# Substitutions in a nanobody against a Xanthomonadales DUF2384 protein

The target was a DUF2384 domain-containing protein from Xanthomonadales. The site spanned helices and loops, mixing hydrophobic surface with acidic residues and arginines.

Target sequence: MNAILNHDYATQFLEDLREPGAAYFSPSAFSSILHISAQRLAELAKVHRTTTTRSPDAEKLQDFLRGAATILAIAVELSGGDRQRAVFWFRNVPLLELDGRTAEQLVADGAAEGVRDYLINLSAGATG

Starting nanobody: DVQLQASGGGSVQAGGSLRLSCVASQNISGLIFLGWYRQVPGSQRERVALILDGLILYAGSVEGRFTISRDNAKNSIYLQMNNLKPEDSAVYYCRAADGLSYWGQGTQVTVSS

All structures and outcomes here are a model's predictions, plausible but untested by experiment. Numbering is sequential along each chain and follows no antibody scheme.

At the start, the nanobody's I32 and L52 lay against the target's helices, its D53 paired with target R116, and its R47 and R95 paired with target D8. Its framework also ran alongside the target's N-terminal segment.

## F33Y and G99S

F33Y in CDR1 with G99S in CDR3 was predicted to improve binding. The tyrosine rested on target T11, as the phenylalanine had. G99 had only grazed the target, whereas serine packed against target R18 and F25 and hydrogen-bonded to the backbone of A23. Nearby, binder D98 gained a salt bridge to target R66 and binder L100 reached target A23, although binder L52 left target A10.

A better-seated CDR3 may explain the gain, but the substitutions were not tested separately. Both were carried into the working design.

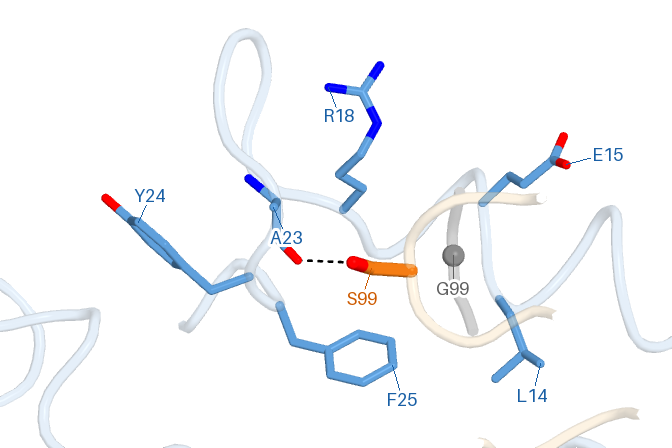
G99S beside target R18, A23 and F25, with the old residue in gray, the new one in orange and the target's residues in blue. Dashes in these pictures mark polar contacts in a single prediction; the text goes by what most predictions agree on, which may be fewer bonds.

## G30N and L57I

Computed binding stayed about level with G30N in CDR1 and L57I in CDR2. Position 30 hydrogen-bonded to target R66 through its backbone, which either residue could supply, and isoleucine leaned on target E77 just as leucine had. Binder L55 lost touch with target I120, at no evident net cost. The working design stayed as it was.

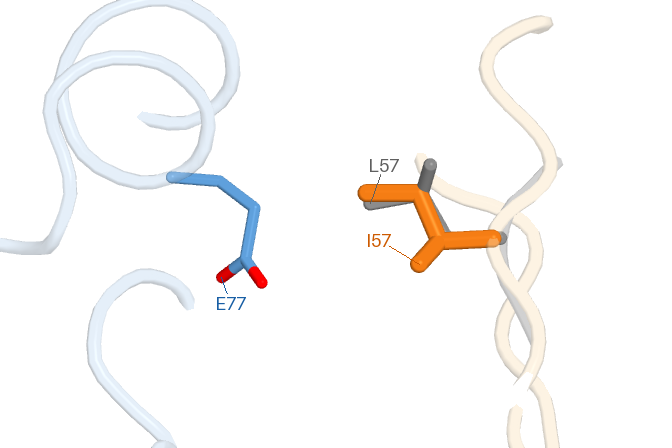
L57I next to target E77.

## L52Y and R95I

Combining L52Y in CDR2 with R95I in CDR3 was expected to hurt badly. L52 had sat against target A73 and I74, while R95 had formed salt bridges to target D8 and E15 and a hydrogen bond to T11. The variant could not be placed reliably, so its contacts were unknown. Tyrosine may have crowded the helix, and isoleucine could replace none of arginine's polar interactions.

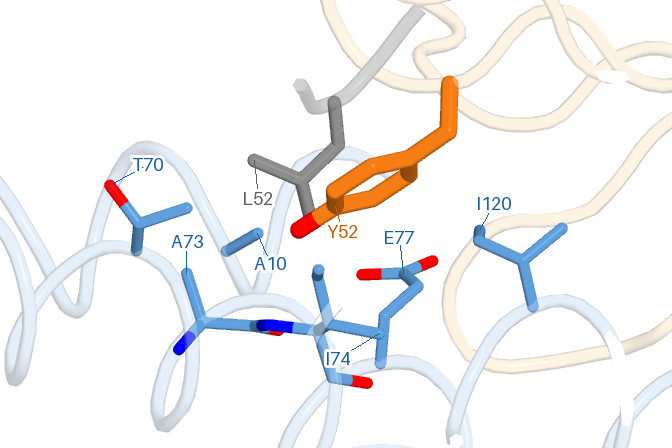
L52Y among target A10, A73, I74 and E77.

## I32F and G54E

With I32F in CDR1 and G54E in CDR2, computed binding went down sharply, and no dependable complex emerged. I32 had occupied a patch formed by target L14, F25, R66 and T70, where a rigid ring might not fit. G54 had only skimmed target R116 and I120. A glutamate near an arginine can look attractive, but replacing glycine also adds bulk and restricts the loop's backbone.

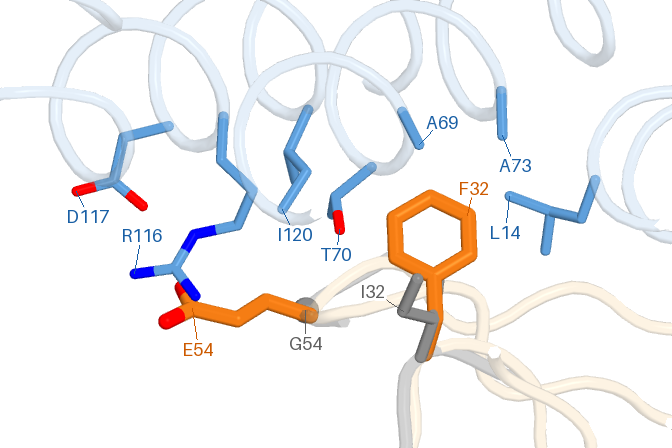
I32F and G54E laid onto the working design's pose, near target L14, T70, R116 and I120.

## L50R and D53F

The CDR2 pair L50R and D53F was predicted to impair binding severely. Arginine turned a marginal contact with target E77 into a salt bridge, and binder L52 also reached that glutamate. Phenylalanine still lay against target T70 and R116 but lacked the aspartate's salt bridge to R116. That loss may have outweighed the new pairing, though the arginine could have carried its own cost.

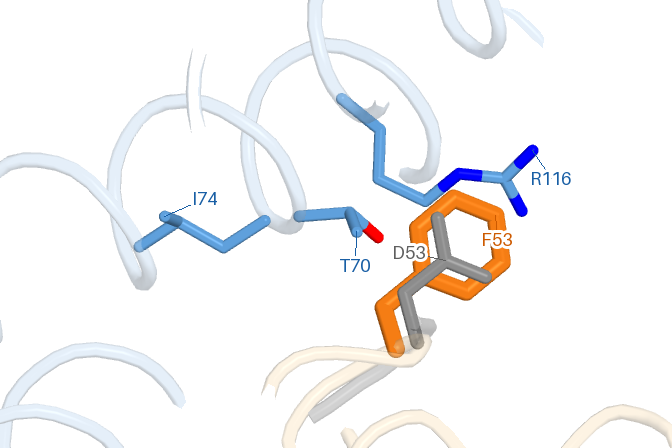
D53F beside target T70, I74 and R116.

## L57N and S99D

A large drop in computed binding followed L57N in CDR2 and S99D in CDR3. Asparagine kept little of leucine's contact with target E77. Aspartate lay against target A23, Y24 and F25, giving up serine's contact with R18 and its hydrogen bond to A23. Binder L100 also came off target R18. Partly burying a charge without a partner was one plausible penalty.

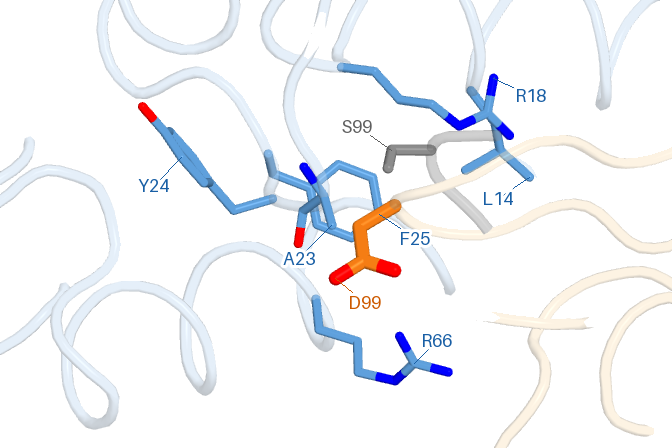
S99D among target R18, A23, Y24 and F25.

## L52W and D98Y

L52W in CDR2 and D98Y in CDR3 were expected to hurt greatly, and the model found no convincing arrangement for the complex. Tryptophan, like tyrosine before it, may have been too large for leucine's place against target A73 and I74. D98Y also removed the charge that had paired with target R66, so either substitution could have been responsible.

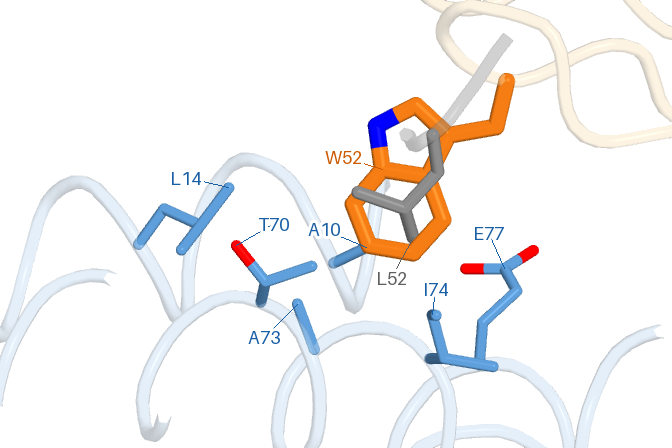
L52W near target A10, L14, A73 and I74.

## G30S and D53L

Computed binding fell steeply for G30S in CDR1 with D53L in CDR2. Serine preserved the backbone hydrogen bond to target R66. Leucine stayed against target T70 and R116 without the salt bridge, and binder L55 lost target I120. Together with D53F, this suggested that packing at position 53 was a poor replacement for charge.

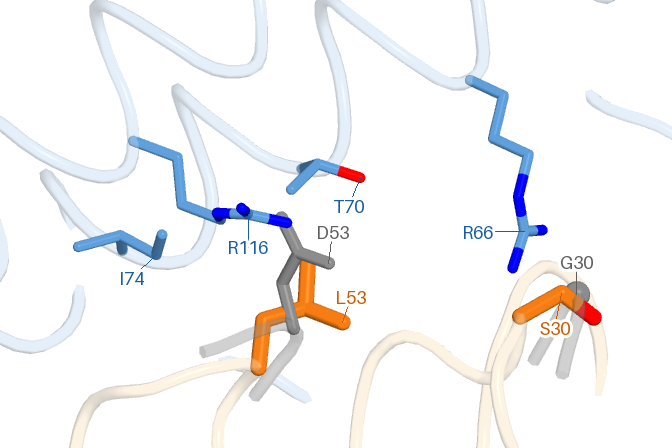
D53L and G30S with target R66, T70, I74 and R116.

## L57Y and S99K

The variant with L57Y in CDR2 and S99K in CDR3 was predicted to impair binding heavily. Tyrosine still met target E77. Lysine stretched across target R18, A23, Y24 and F25 but lost the hydrogen bond to A23. The contacts alone hardly explained so large a drop, although a positive charge beside target R18 may have been unfavorable. Both charges had now fared poorly at binder position 99, each alongside a change at 57.

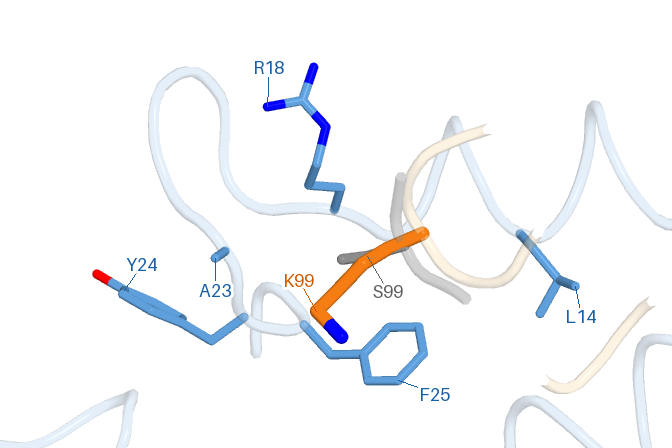
S99K beside target R18, A23, Y24 and F25.

## L55Y and S99D

Pairing L55Y in CDR2 with S99D in CDR3 sent computed binding far down and left the nanobody's placement uncertain. L55 had made hydrophobic contact with target L78 and I120, which a longer, polar-tipped ring might have disrupted. S99D had already appeared in a poor variant, so the tyrosine could not be singled out.

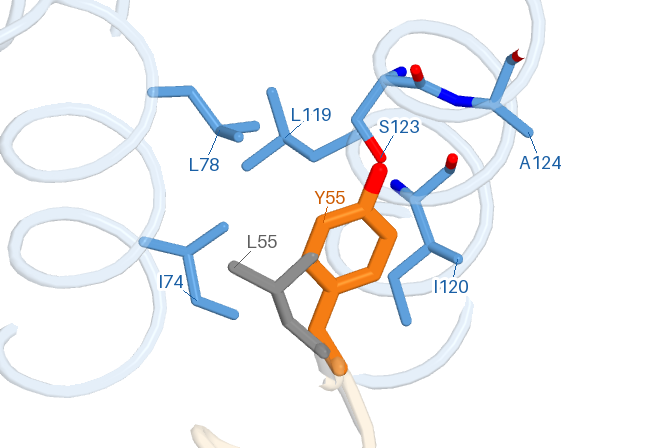
L55Y laid onto the working design's pose, near target I74, L78 and I120.

## I32S and Y33S

In CDR1, I32S and Y33S together were expected to hurt severely. No trustworthy structure was obtained. I32 had covered the patch around target L14 and F25, and Y33 had rested on target T11. Small polar serines probably left much of that surface uncovered.

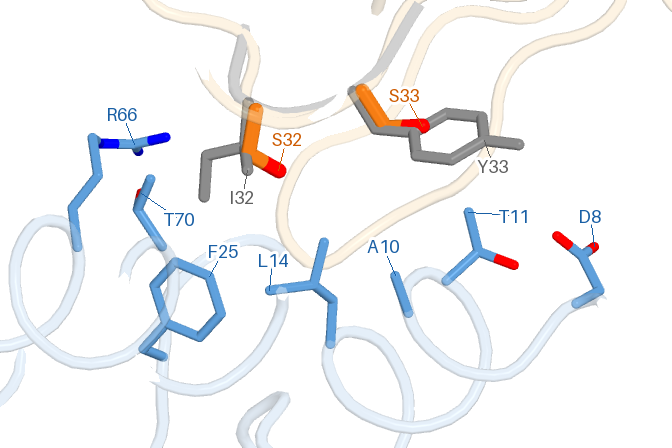
I32S and Y33S overlaid on the working design's pose, with target T11, L14, F25 and R66.

## Y33T and R95F

Computed binding went down with Y33T in CDR1 and R95F in CDR3. Threonine left target T11 and only brushed L14. Phenylalanine still touched target T11 but lost arginine's hydrogen bond there and its salt bridges to D8 and E15.

Binder Y37 gained a hydrogen bond to target T11, and binder S99 a backbone hydrogen bond to target R18, but packing against target R18 and I120 was lost. The new contacts apparently did not make up the difference.

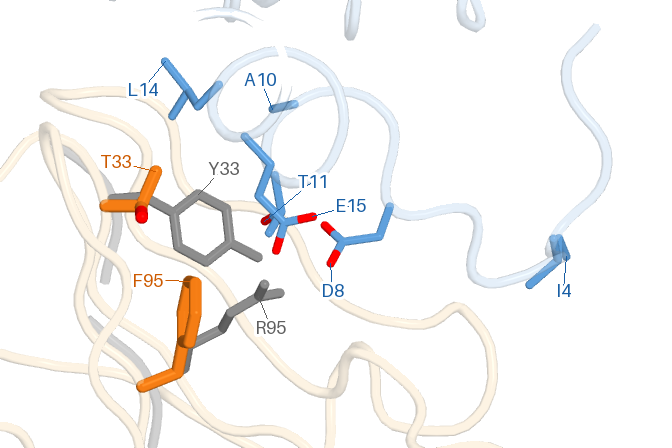
R95F and Y33T near target D8, T11, L14 and E15.

## G30N and A97G

Computed binding went up with G30N in CDR1 and A97G in CDR3. Position 30 kept its backbone hydrogen bond to target R66. A97 had scarcely reached target T11, and glycine made no lasting contact. The gains lay elsewhere: binder Y33, L50 and L52 now packed against target L14, T11 and A10, respectively. Binder S99 lost its hydrogen bond to target A23, so that bond appeared dispensable.

Glycine may have let neighboring side chains settle closer. G30N's earlier neutral showing hinted at A97G as the cause, but neither was tested alone. Both joined the working design.

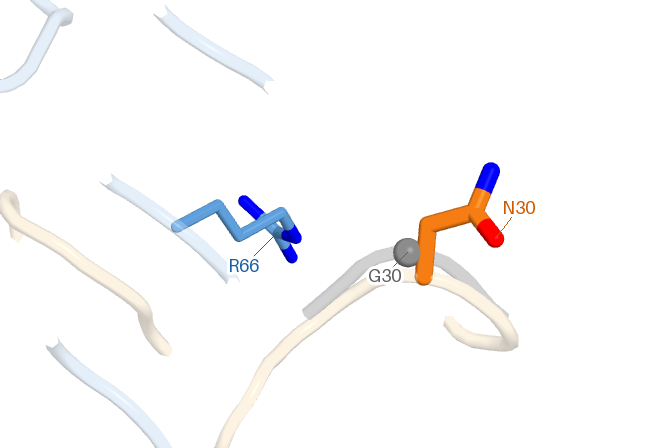
G30N next to target R66.

## L50Y and R95K

L50Y in CDR2 with R95K in CDR3 was predicted to impair binding. Tyrosine exchanged leucine's packing on target T11 for a hydrogen bond. Lysine held the salt bridge to target D8 but lost E15 and T11. Positive charge alone may have been insufficient, since arginine's broad guanidinium group can engage several partners more readily than lysine's amine.

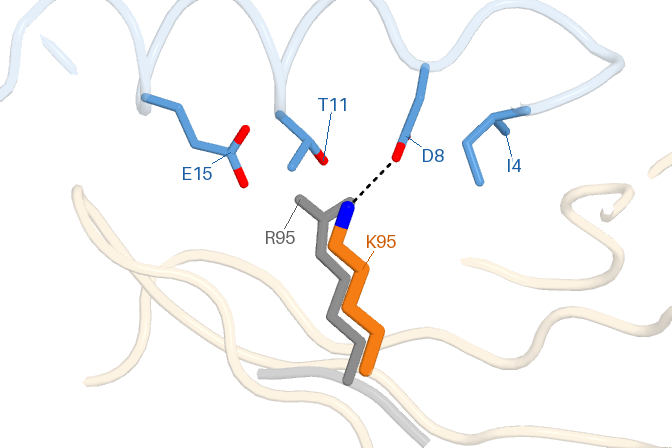
R95K with target I4, D8, T11 and E15.

## Y33F and R95E

The CDR1 reversion Y33F, combined with R95E in CDR3, was expected to hurt greatly. Phenylalanine retained the contacts with target T11 and L14, whereas glutamate kept none of arginine's. The nanobody shifted: its Y37 left target I4 and D8, its R47 reached target T11, and its L50 met target L5. Repulsion between the new glutamate and target D8 and E15 seemed the likeliest cause.

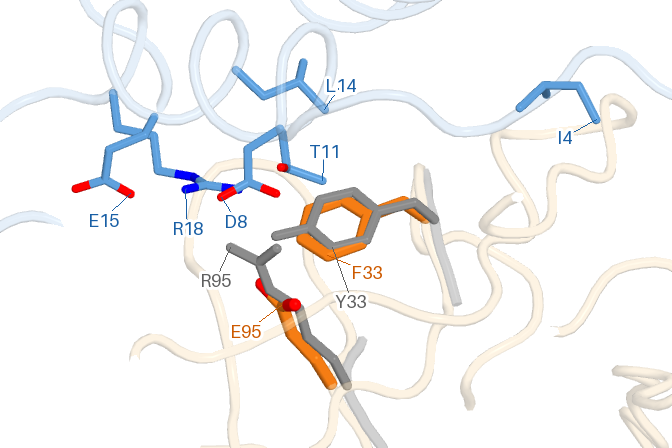
Y33F and R95E near target D8, T11, L14 and E15.

## I32V and D53E

I32V in CDR1 and D53E in CDR2 lowered computed binding. Valine held on to target L14 but no longer reached F25 or R66, and binder L52 lost target A73. Glutamate preserved the aspartate's contacts, including the salt bridge to target R116. The smaller side chain at 32 was therefore the more visible problem, though glutamate's extra length could have nudged CDR2.

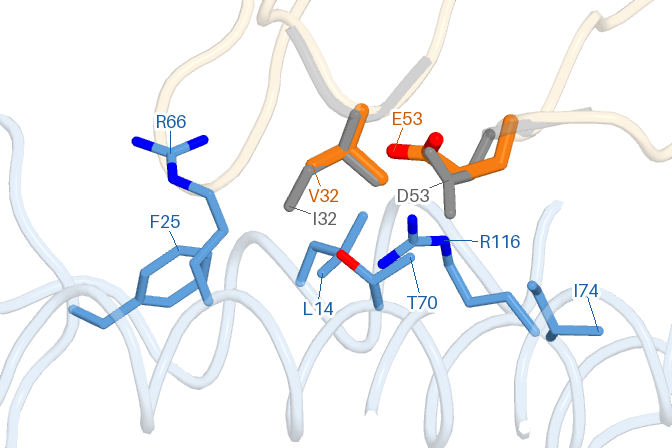
D53E and I32V with target L14, F25, R66, T70 and R116.

## L50A and L55G

The CDR2 substitutions L50A and L55G were predicted to impair binding drastically, leaving no well-defined complex. In the working design, L50 rested on target T11 and L55 on target L78. Trimming both presumably removed that packing, and glycine may also have loosened the loop.

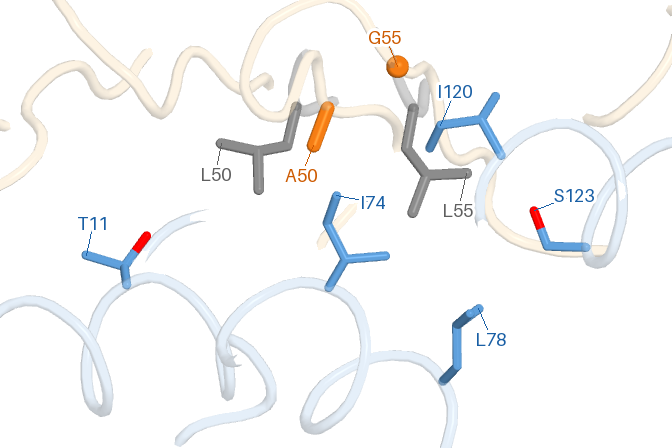
L55G and L50A near target T11, I74, L78 and I120.

## What this target wants from a binder

The best design carried G30N, F33Y, A97G and G99S. Its computed binding was far better than the starting nanobody's, and its interface was predicted with confidence.

Final nanobody: DVQLQASGGGSVQAGGSLRLSCVASQNISNLIYLGWYRQVPGSQRERVALILDGLILYAGSVEGRFTISRDNAKNSIYLQMNNLKPEDSAVYYCRAGDSLSYWGQGTQVTVSS

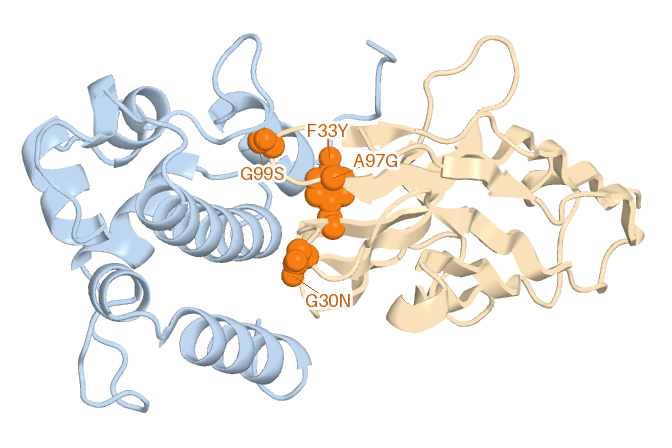
The final complex, with the target in pale blue, the nanobody in pale orange and the side chains that differ from the start as orange spheres.

Because substitutions came in pairs, preferences at single positions remain inferences. The predictions favored matched charges: arginine at binder position 95 for target D8, T11 and E15, and aspartates at binder positions 53 and 98 for target R116 and R66, respectively.

For packing, they favored isoleucine at binder position 32 against target L14 and F25, an aromatic ring at 33 over target T11 and L14, and leucines at 50, 52 and 55 along the helices. Leucine or isoleucine served at 57, and small residues suited 97 and 99. The framework's Y37, Q44 to R47 and W103 also held the target's N-terminal segment, but were never varied.

The predictions argued against replacing binder R95, even with lysine, or removing the charge at 53. They also disfavored a charge at 99, large rings at 32, 52 or 55, and trimming the hydrophobic side chains that already fitted the target.